# Substitutions in a minibinder against a Bacilli inorganic diphosphatase

The target was an inorganic diphosphatase from Bacilli.

Target sequence: MSRLINVTIDRPIGYKNEQGTVYPINYGHVKNIIAGDGEEQDAYVISNTVNGPIESFEGVLIAIVKRHDDNETKWIISAPGETYTTEELSDKVHFIEQYFDTSIYLVD

Starting binder: LAMTLKELIKYYSKSKNRRPIVRQAIVEVMKELGEEARESDFKRWNFFELLQFYANLQERLAARRAAQQ

Co-folded model of the target and the binder:
């Protein structure tokens, strides 16, 4: 049973940080879900309904990014009914996850 | 000797309170560089961004120290 999750966007598509990393997808957090470091749960937004920067997104959890050198996971949120392979998701989050030892697990 | 981004990730991933710890480290290095900063300036920065920024700060500090030789 999939519950709708609201993501507040912290780094919209096109955001460039001070070190030159450009975010090709929207990235943010889920309020009221606390990660292991005491901060709110981070989430990537990956959806065919979104092609540009947004301020928030309402969707469903479709995958988790498990970082094996880390105690915490990152969530991947999409629109209801969208499906992706782990390879597709890995490519979309590679811009950050290339620096970590990660696996992606689909949520049924 | 400045640690690479991957070395910093490995080092700081061991702590449950990793983001606050890295924010504190950033502020300390910025103070040594003569720059004002507070931990709240880095709220909402994800772990990757914090370490990427911190690695750059350590390189700047190392370069400053080498220039004083």
């Amino acid at each position: 049973m999939s519950r709708l999750i609201n993501v507040t966007i912290d780094r919209p598509i096109g955001y460039k940080n001070e070190q030159g990393t450009v975010y090709p997808i929207n990235y943010g957090h889920v309020k009221n879900i606390i990660a292991g470091d005491g901060e709110e749960q981070d989430a990537y937004v990956i959806s065919n309904t979104v092609n540009g920067p947004i301020e928030s997104f309402e969707g469903v959890l479709i995958a988790i990014v498990k970082r094996h050198d880390d105690n915490e996971t990152k969530w991947i949120i999409s629109a209801p009914g969208e499906t992706y392979t782990t390879e597709e998701l890995s490519d979309k989050v590679h811009f950050i996850e290339q620096y970590f030892d990660t696996s992606i697990y689909l949520v049924d | 000797l400045a640690m690479t981004l991957k070395e910093l990730i490995k080092y700081y991933s061991k702590s449950k309170n990793r983001r606050p710890i890295v924010r504190q480290a950033i502020v300390e290095v910025m103070k040594e560089l003569g720059e004002e900063a507070r931990e709240s300036d880095f709220k909402r920065w994800n772990f990757f961004e914090l370490l990427q920024f911190y690695a750059n700060l350590q390189e700047r500090l190392a370069a400053r120290r080498a220039a004083q030789q």

All structures and binding effects here are a model's predictions, presumably reasonable guesses, but none was measured.

## Around target Asp69 and Phe100

The first candidate put arginine in place of binder Ser13, which grazed target Asp69 and Asp70, and lysine in place of Arg18, which formed salt bridges with target Asp70 and Glu72 but lay near Arg67 and Lys74. In this binder, the substitutions boosted predicted binding, and it became the parent sequence. Arg13 and neighboring Lys14 paired with target Asp69. Lys18 kept the salt bridges, hydrogen-bonded to target Asn71 and no longer crowded the positive residues. Better charge matching probably helped, though neither substitution was isolated.

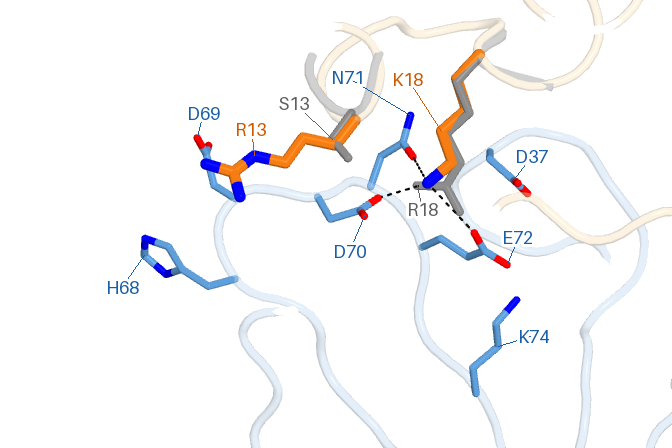
Arg13 and Lys18 near target Asp69, Asp70 and Glu72, with old side chains gray, new ones orange and target residues blue. Only one of the repeated predictions is pictured each time, with dashes for its possible hydrogen bonds; some don't hold up in repeat predictions, and the text doesn't count them.

Next came arginine in place of Lys14, lysine in place of Gln24 and histidine in place of Phe48. Lys14 had paired with target Asp69, Gln24 had no lasting contact, and Phe48 had rested against target Thr21, Ile96, Tyr99 and Phe100. Binding dropped sharply, per the model. Arg14 kept the salt bridge and Lys24 made no steady contact. His48 hydrogen-bonded to target Tyr23 but lost Thr21 and Tyr99, making it the likeliest culprit.

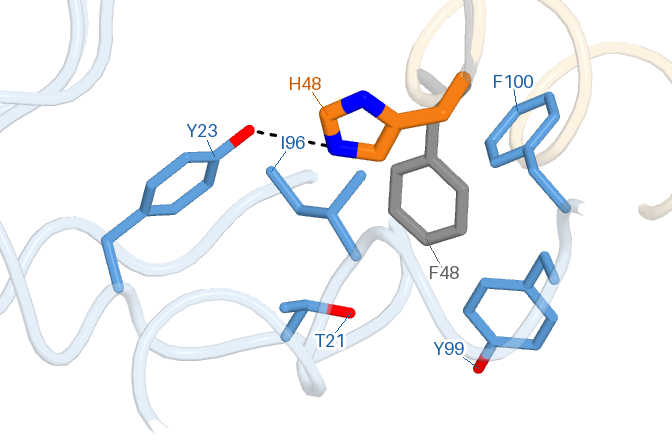
Histidine in place of Phe48, with target Thr21, Tyr23, Ile96, Tyr99 and Phe100.

Histidine in place of Phe48 was then tried alone, on that same largely hydrophobic patch. Predicted recognition of the target was far poorer than in the parent sequence, and the model could not place the binder reliably. A smaller, more polar ring was presumably a poor match for those greasy side chains.

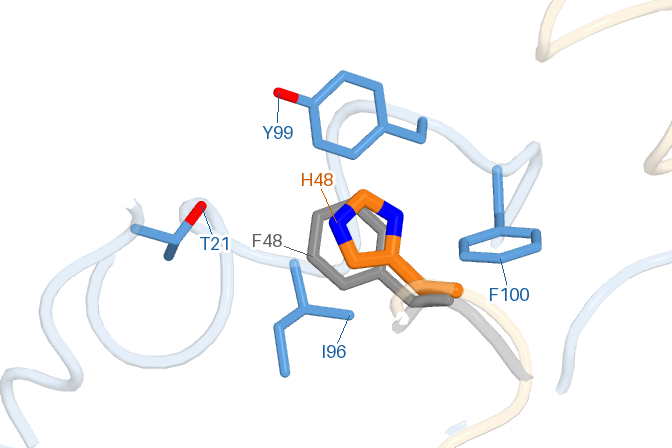
Histidine in place of Phe48, with target Thr21, Ile96, Tyr99 and Phe100.

Another candidate had arginine in place of Lys14, the partner of target Asp69, proline in place of Lys16, which brushed target Asp37 and Asn71, and lysine in place of Glu28, which had no stable contact. The computed outcome was an improvement, and all three were carried forward. Arg14 still paired with Asp69, and the backbones of binder residues 13 and 14 now hydrogen-bonded to target Asn71. Pro16 hardly touched the target and Lys28 stayed clear. Proline may have stiffened the loop, and Lys28 may have suited the acidic surface from a distance, but their shares are unknown.

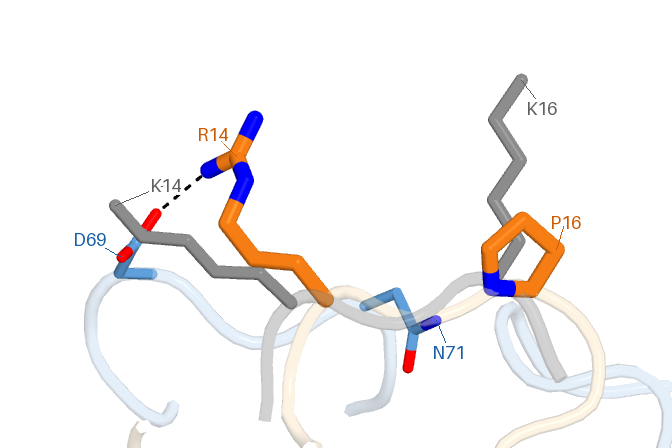
Arginine in place of Lys14 and proline in place of Lys16, with target Asp69 and Asn71.

## Around target Arg11, Tyr99 and Asp37

Lysine went in place of Arg23, which had a salt bridge to target Glu39, and asparagine in place of Glu49, which paired with target Arg11 and hydrogen-bonded to Tyr23. In this binder, predicted binding was greatly reduced, and no dependable complex emerged. Lysine kept its position positive whereas asparagine removed a charge, so I would suspect position 49, without being able to separate the two.

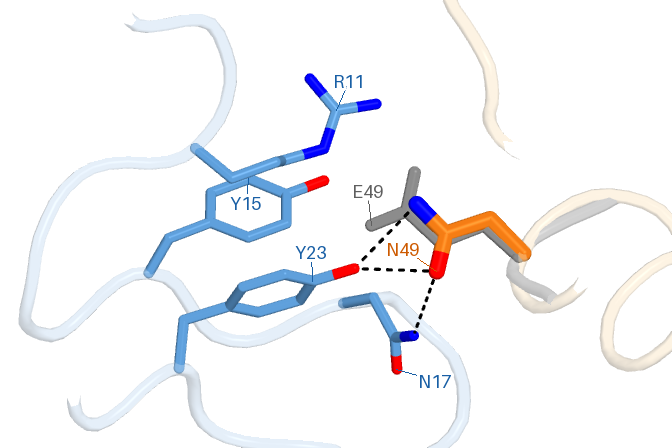
Asparagine in place of Glu49, with target Arg11, Tyr15, Asn17 and Tyr23.

Proline in place of the binder's Glu39, a loop residue without steady contacts, was tried with histidine in place of Phe48, on the patch around target Phe100. Modelled binding dropped, though less steeply than in the earlier histidine candidates. Pro39 stayed off the target, while His48 touched everything phenylalanine had. Keeping the same neighbors apparently did not make up for a more polar ring, and the contacts left the milder loss unexplained.

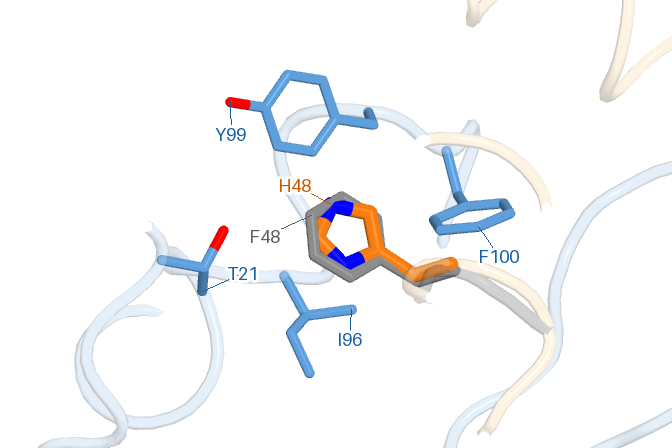
Histidine in place of Phe48, beside target Thr21, Ile96, Tyr99 and Phe100.

The following candidate had isoleucine in place of Arg19, which formed salt bridges with target Asp37, Asp42 and Glu72, and phenylalanine in place of Arg44, which lay against target His29 and paired with Glu40. Recognition was predicted to be much poorer than in the parent sequence. Ile19 held no lasting contact, Phe44 made only a backbone hydrogen bond to target Arg11, and binder Arg13 lost part of its hold on target residues 69 to 71. Hydrophobic side chains probably left the acidic groups without partners.

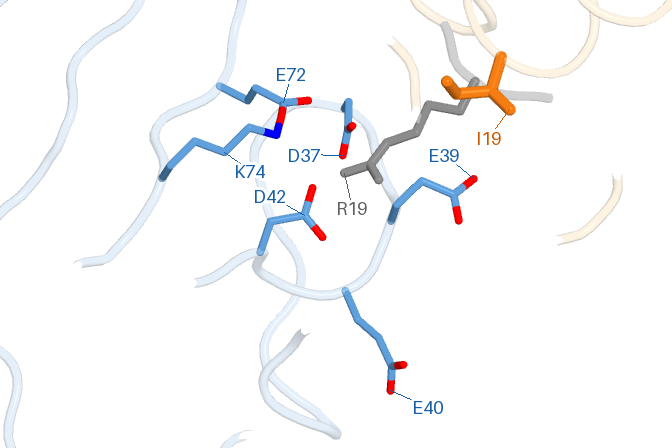
Isoleucine in place of Arg19, with target Asp37, Glu39, Asp42 and Glu72.

## Around target Gln19 and Glu39

On the binder's third helix, glutamine went in place of Phe53, which skimmed target Glu18 and Gln19, and serine in place of Asn56, which packed against Gln19. The predicted outcome was essentially no change, and the parent sequence stayed. Gln53 hydrogen-bonded to both target residues, while Ser56 scarcely reached Gln19. Either the gain and loss cancelled, or this polar edge contributed little.

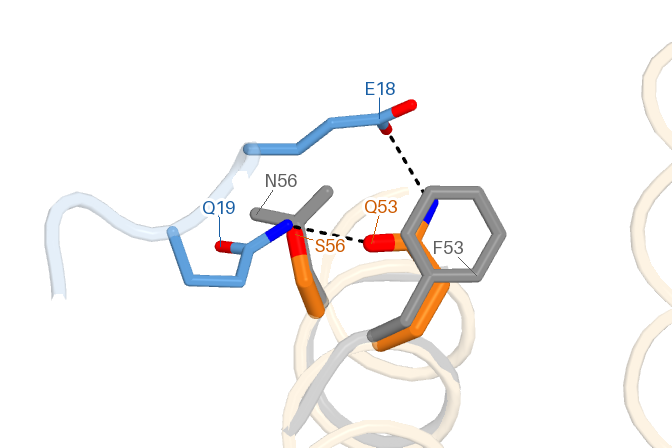
Glutamine in place of Phe53 and serine in place of Asn56, with target Glu18 and Gln19.

Alanine went in place of Pro20, a second-helix residue that only grazed target Glu39. In this binder, the substitution boosted computed binding, and it joined the parent sequence. Ala20 touched Glu39 just as lightly, so the contacts did not explain the gain. Alanine generally suits helices better than proline, and may have steadied the one carrying binder Lys18, Arg19 and Arg23.

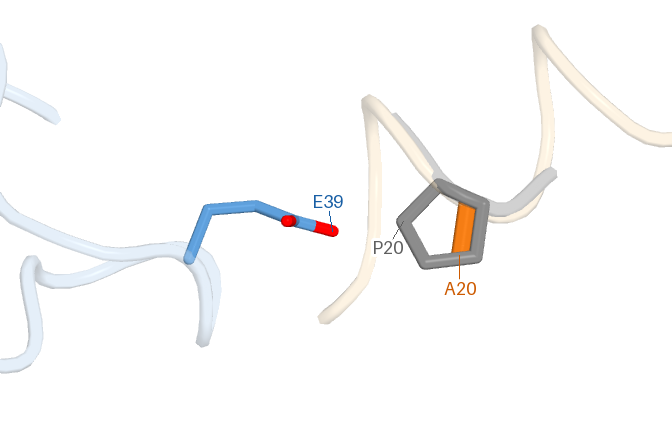
Alanine in place of Pro20, with target Glu39.

Glycine in place of the binder's Asn17, which brushed target Asp37, was tried with glutamine in place of Arg19, the partner of target Asp37, Asp42 and Glu72. Binding fell steeply, per the model. Gly17 remained marginal. Gln19 of the binder hydrogen-bonded to Asp37 and packed against target Glu39 but could form no salt bridges, and binder Lys18 slipped off Asp37. As with isoleucine, the missing charge was the likely problem, although glycine may also have loosened the loop.

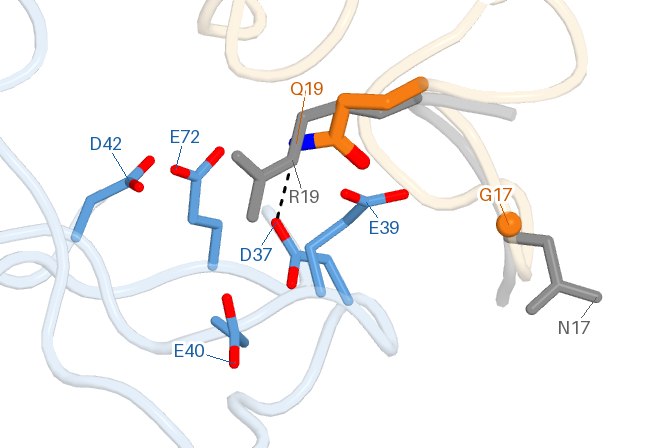
Glycine in place of Asn17 and glutamine in place of Arg19, with target Asp37, Glu39, Asp42 and Glu72.

## Around target Asp69 to Glu72

One candidate had lysine in place of Arg14, which paired with target Asp69, and aspartate in place of Asn56, which rested on target Gln19. Predicted recognition was about equal to that of the parent sequence, which was retained. Lys14 preserved the salt bridge and Asp56 hydrogen-bonded to Gln19. Either positive residue seemed adequate at 14, and position 56 again looked tolerant.

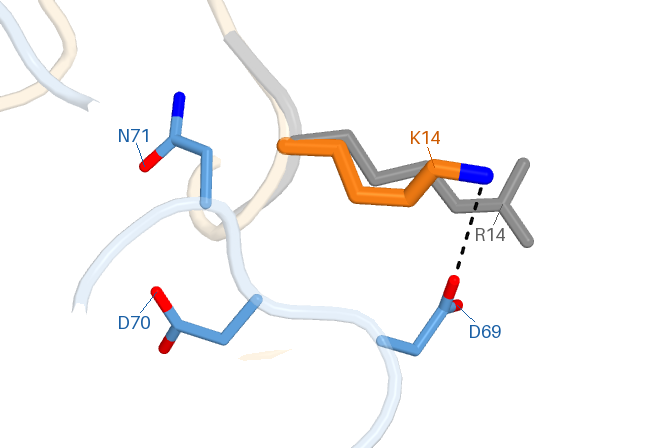
Lysine in place of Arg14, with target Asp69, Asp70 and Asn71.

Arginine was put back in place of Lys18, which had salt bridges to target Asp70 and Glu72 and a hydrogen bond to Asn71. The modelled outcome was a large decline. Arg18 added a salt bridge to target Asp37, but lost the Asn71 bond and came close to the like charge of target Arg67. Binder Arg13 also lost its contacts with Asp70 and Asn71. The bulkier guanidinium group probably fitted this site poorly and disturbed its neighbors.

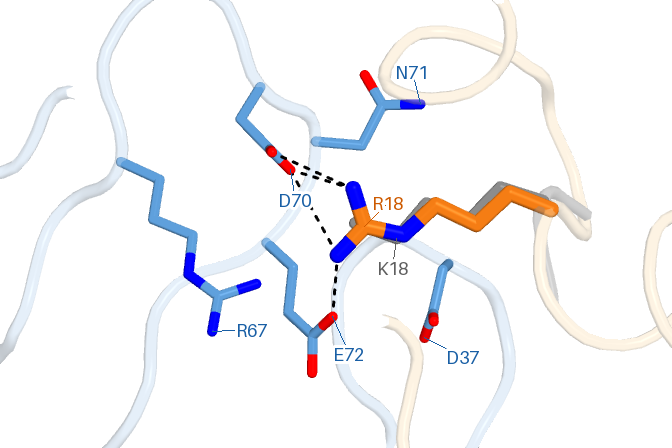
Arginine in place of Lys18, with target Asp37, Arg67, Asp70, Asn71 and Glu72.

Next were lysine in place of Arg13, lysine in place of Pro16 and aspartate in place of Glu49. Arg13 had held target Asp69 by both side chain and backbone, Pro16 had skimmed target residues 36 to 38 and Asn71, and Glu49 had engaged target Arg11 and Tyr23. In this binder, predicted binding was reduced. Lys13 lost the salt bridge and hydrogen bond to Asp69, and Lys16 only brushed Asn71. Asp49 kept its partners and added a hydrogen bond to target Asn17. That pointed toward position 13 or a floppier loop, though neither was isolated.

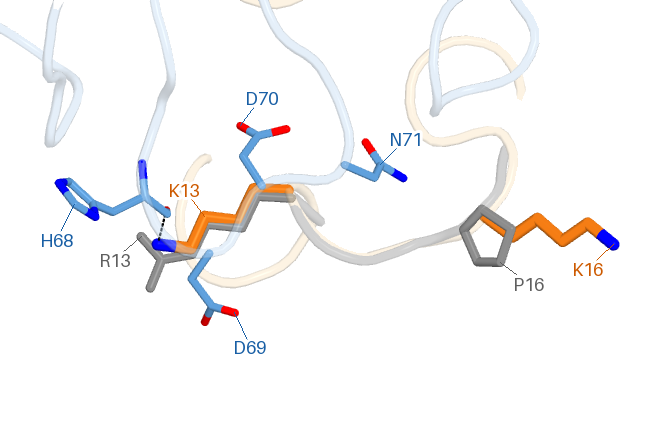
Lysine in place of both Arg13 and Pro16, with target His68, Asp69, Asp70 and Asn71.

## Around target Tyr23, Tyr99 and Phe100

Methionine in place of Arg14, the partner of target Asp69, was tried with isoleucine in place of Asn46, which hydrogen-bonded to target Tyr23 and lay against Tyr27. Computed binding dropped heavily, and the binder had no trustworthy placement. Neither new side chain could reproduce the polar interaction it replaced, so either could have been responsible.

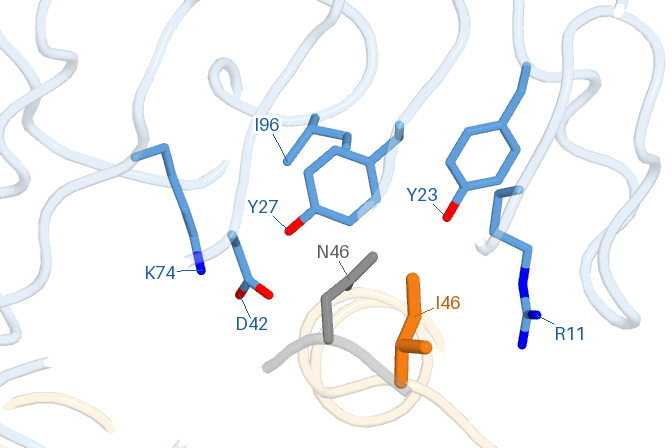
Isoleucine in place of Asn46, with target Arg11, Tyr23 and Tyr27.

Alanine went in place of Leu5, which packed against target Tyr99 from the first helix. Predicted recognition was far poorer than in the parent sequence. Ala5 had no steady contact with the target. A methyl group was presumably too short to cover the tyrosine ring, and may also have supported the binder's own core less well.

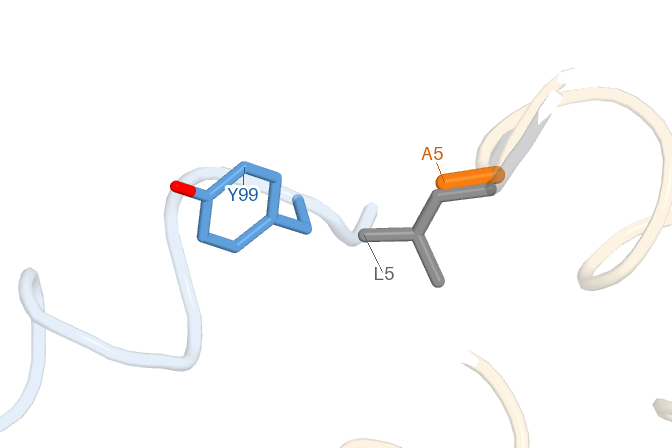
Alanine in place of Leu5, with target Tyr99.

Asparagine went in place of Phe47, which rested on target Phe100, and methionine in place of Phe48, which covered target Thr21, Ile96, Tyr99 and Phe100. The predicted outcome was a steep decline. Asn47 still touched Phe100 and hydrogen-bonded to target Arg67 and Glu72, while Met48 lost Thr21. Binder Glu49 and Gln52 also gave up some contacts. The new polar bonds apparently could not compensate for removing both aromatic rings.

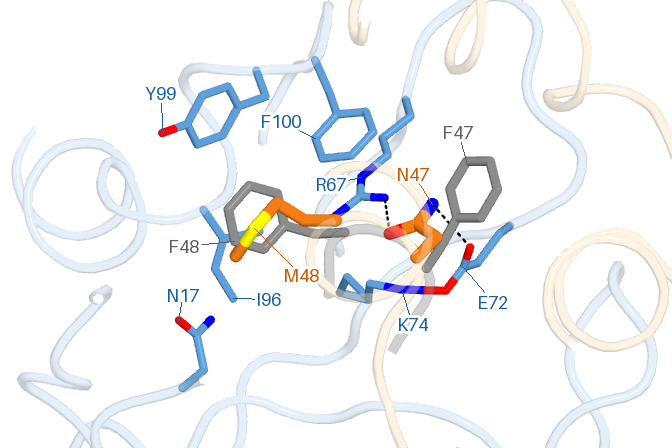
Asparagine in place of Phe47 and methionine in place of Phe48, with target Arg67, Glu72, Ile96, Tyr99 and Phe100.

## The whole interface

The best design carried Arg13, Arg14, Pro16, Lys18, Ala20 and Lys28. It was predicted to bind far better than the starting binder, with a confidently modelled interface.

Final binder: LAMTLKELIKYYRRSPNKRAIVRQAIVKVMKELGEEARESDFKRWNFFELLQFYANLQERLAARRAAQQ

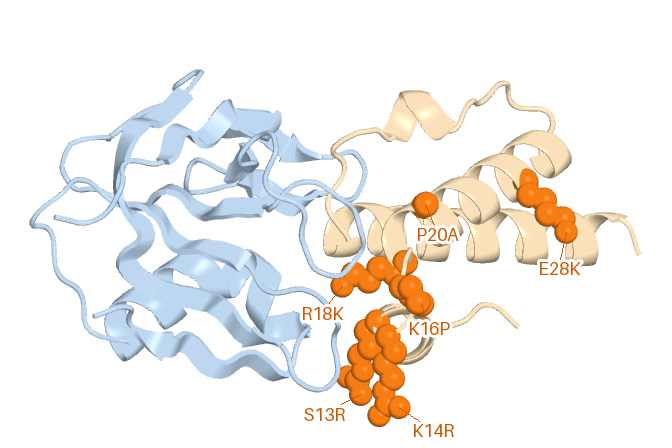
The final complex, with the target pale blue, the binder pale orange and the substituted side chains as orange spheres.

The predictions favored positive side chains facing the target's acidic loops: arginine at binder position 13 and arginine or lysine at 14 for Asp69, lysine at 18 for Asp70 and Glu72, and arginine at 19 for Asp37, Asp42 and Glu72. Arg23 and Arg44 supplied further salt bridges. Behind these contacts, alanine was preferred to proline at 20, while Pro16 and Lys28 helped only as part of a combination.

Against target Ile96, Tyr99 and Phe100, the model favored substantial hydrophobic side chains, especially Leu5 and Phe48, alongside Ile9 and Phe47. Around target Arg11 and Tyr23, it appeared to prefer an acid at binder position 49 and a hydrogen-bonding residue at 46, though neither was varied alone. Positions 53 and 56 tolerated polar alternatives.

The clearest things to avoid were arginine at 18, histidine at 48 and alanine at 5, with neutral residues at 19 also suspect. Extra hydrogen bonds or salt bridges did not improve predicted binding when they came at the cost of hydrophobic packing or the fit against target residues 69 to 72.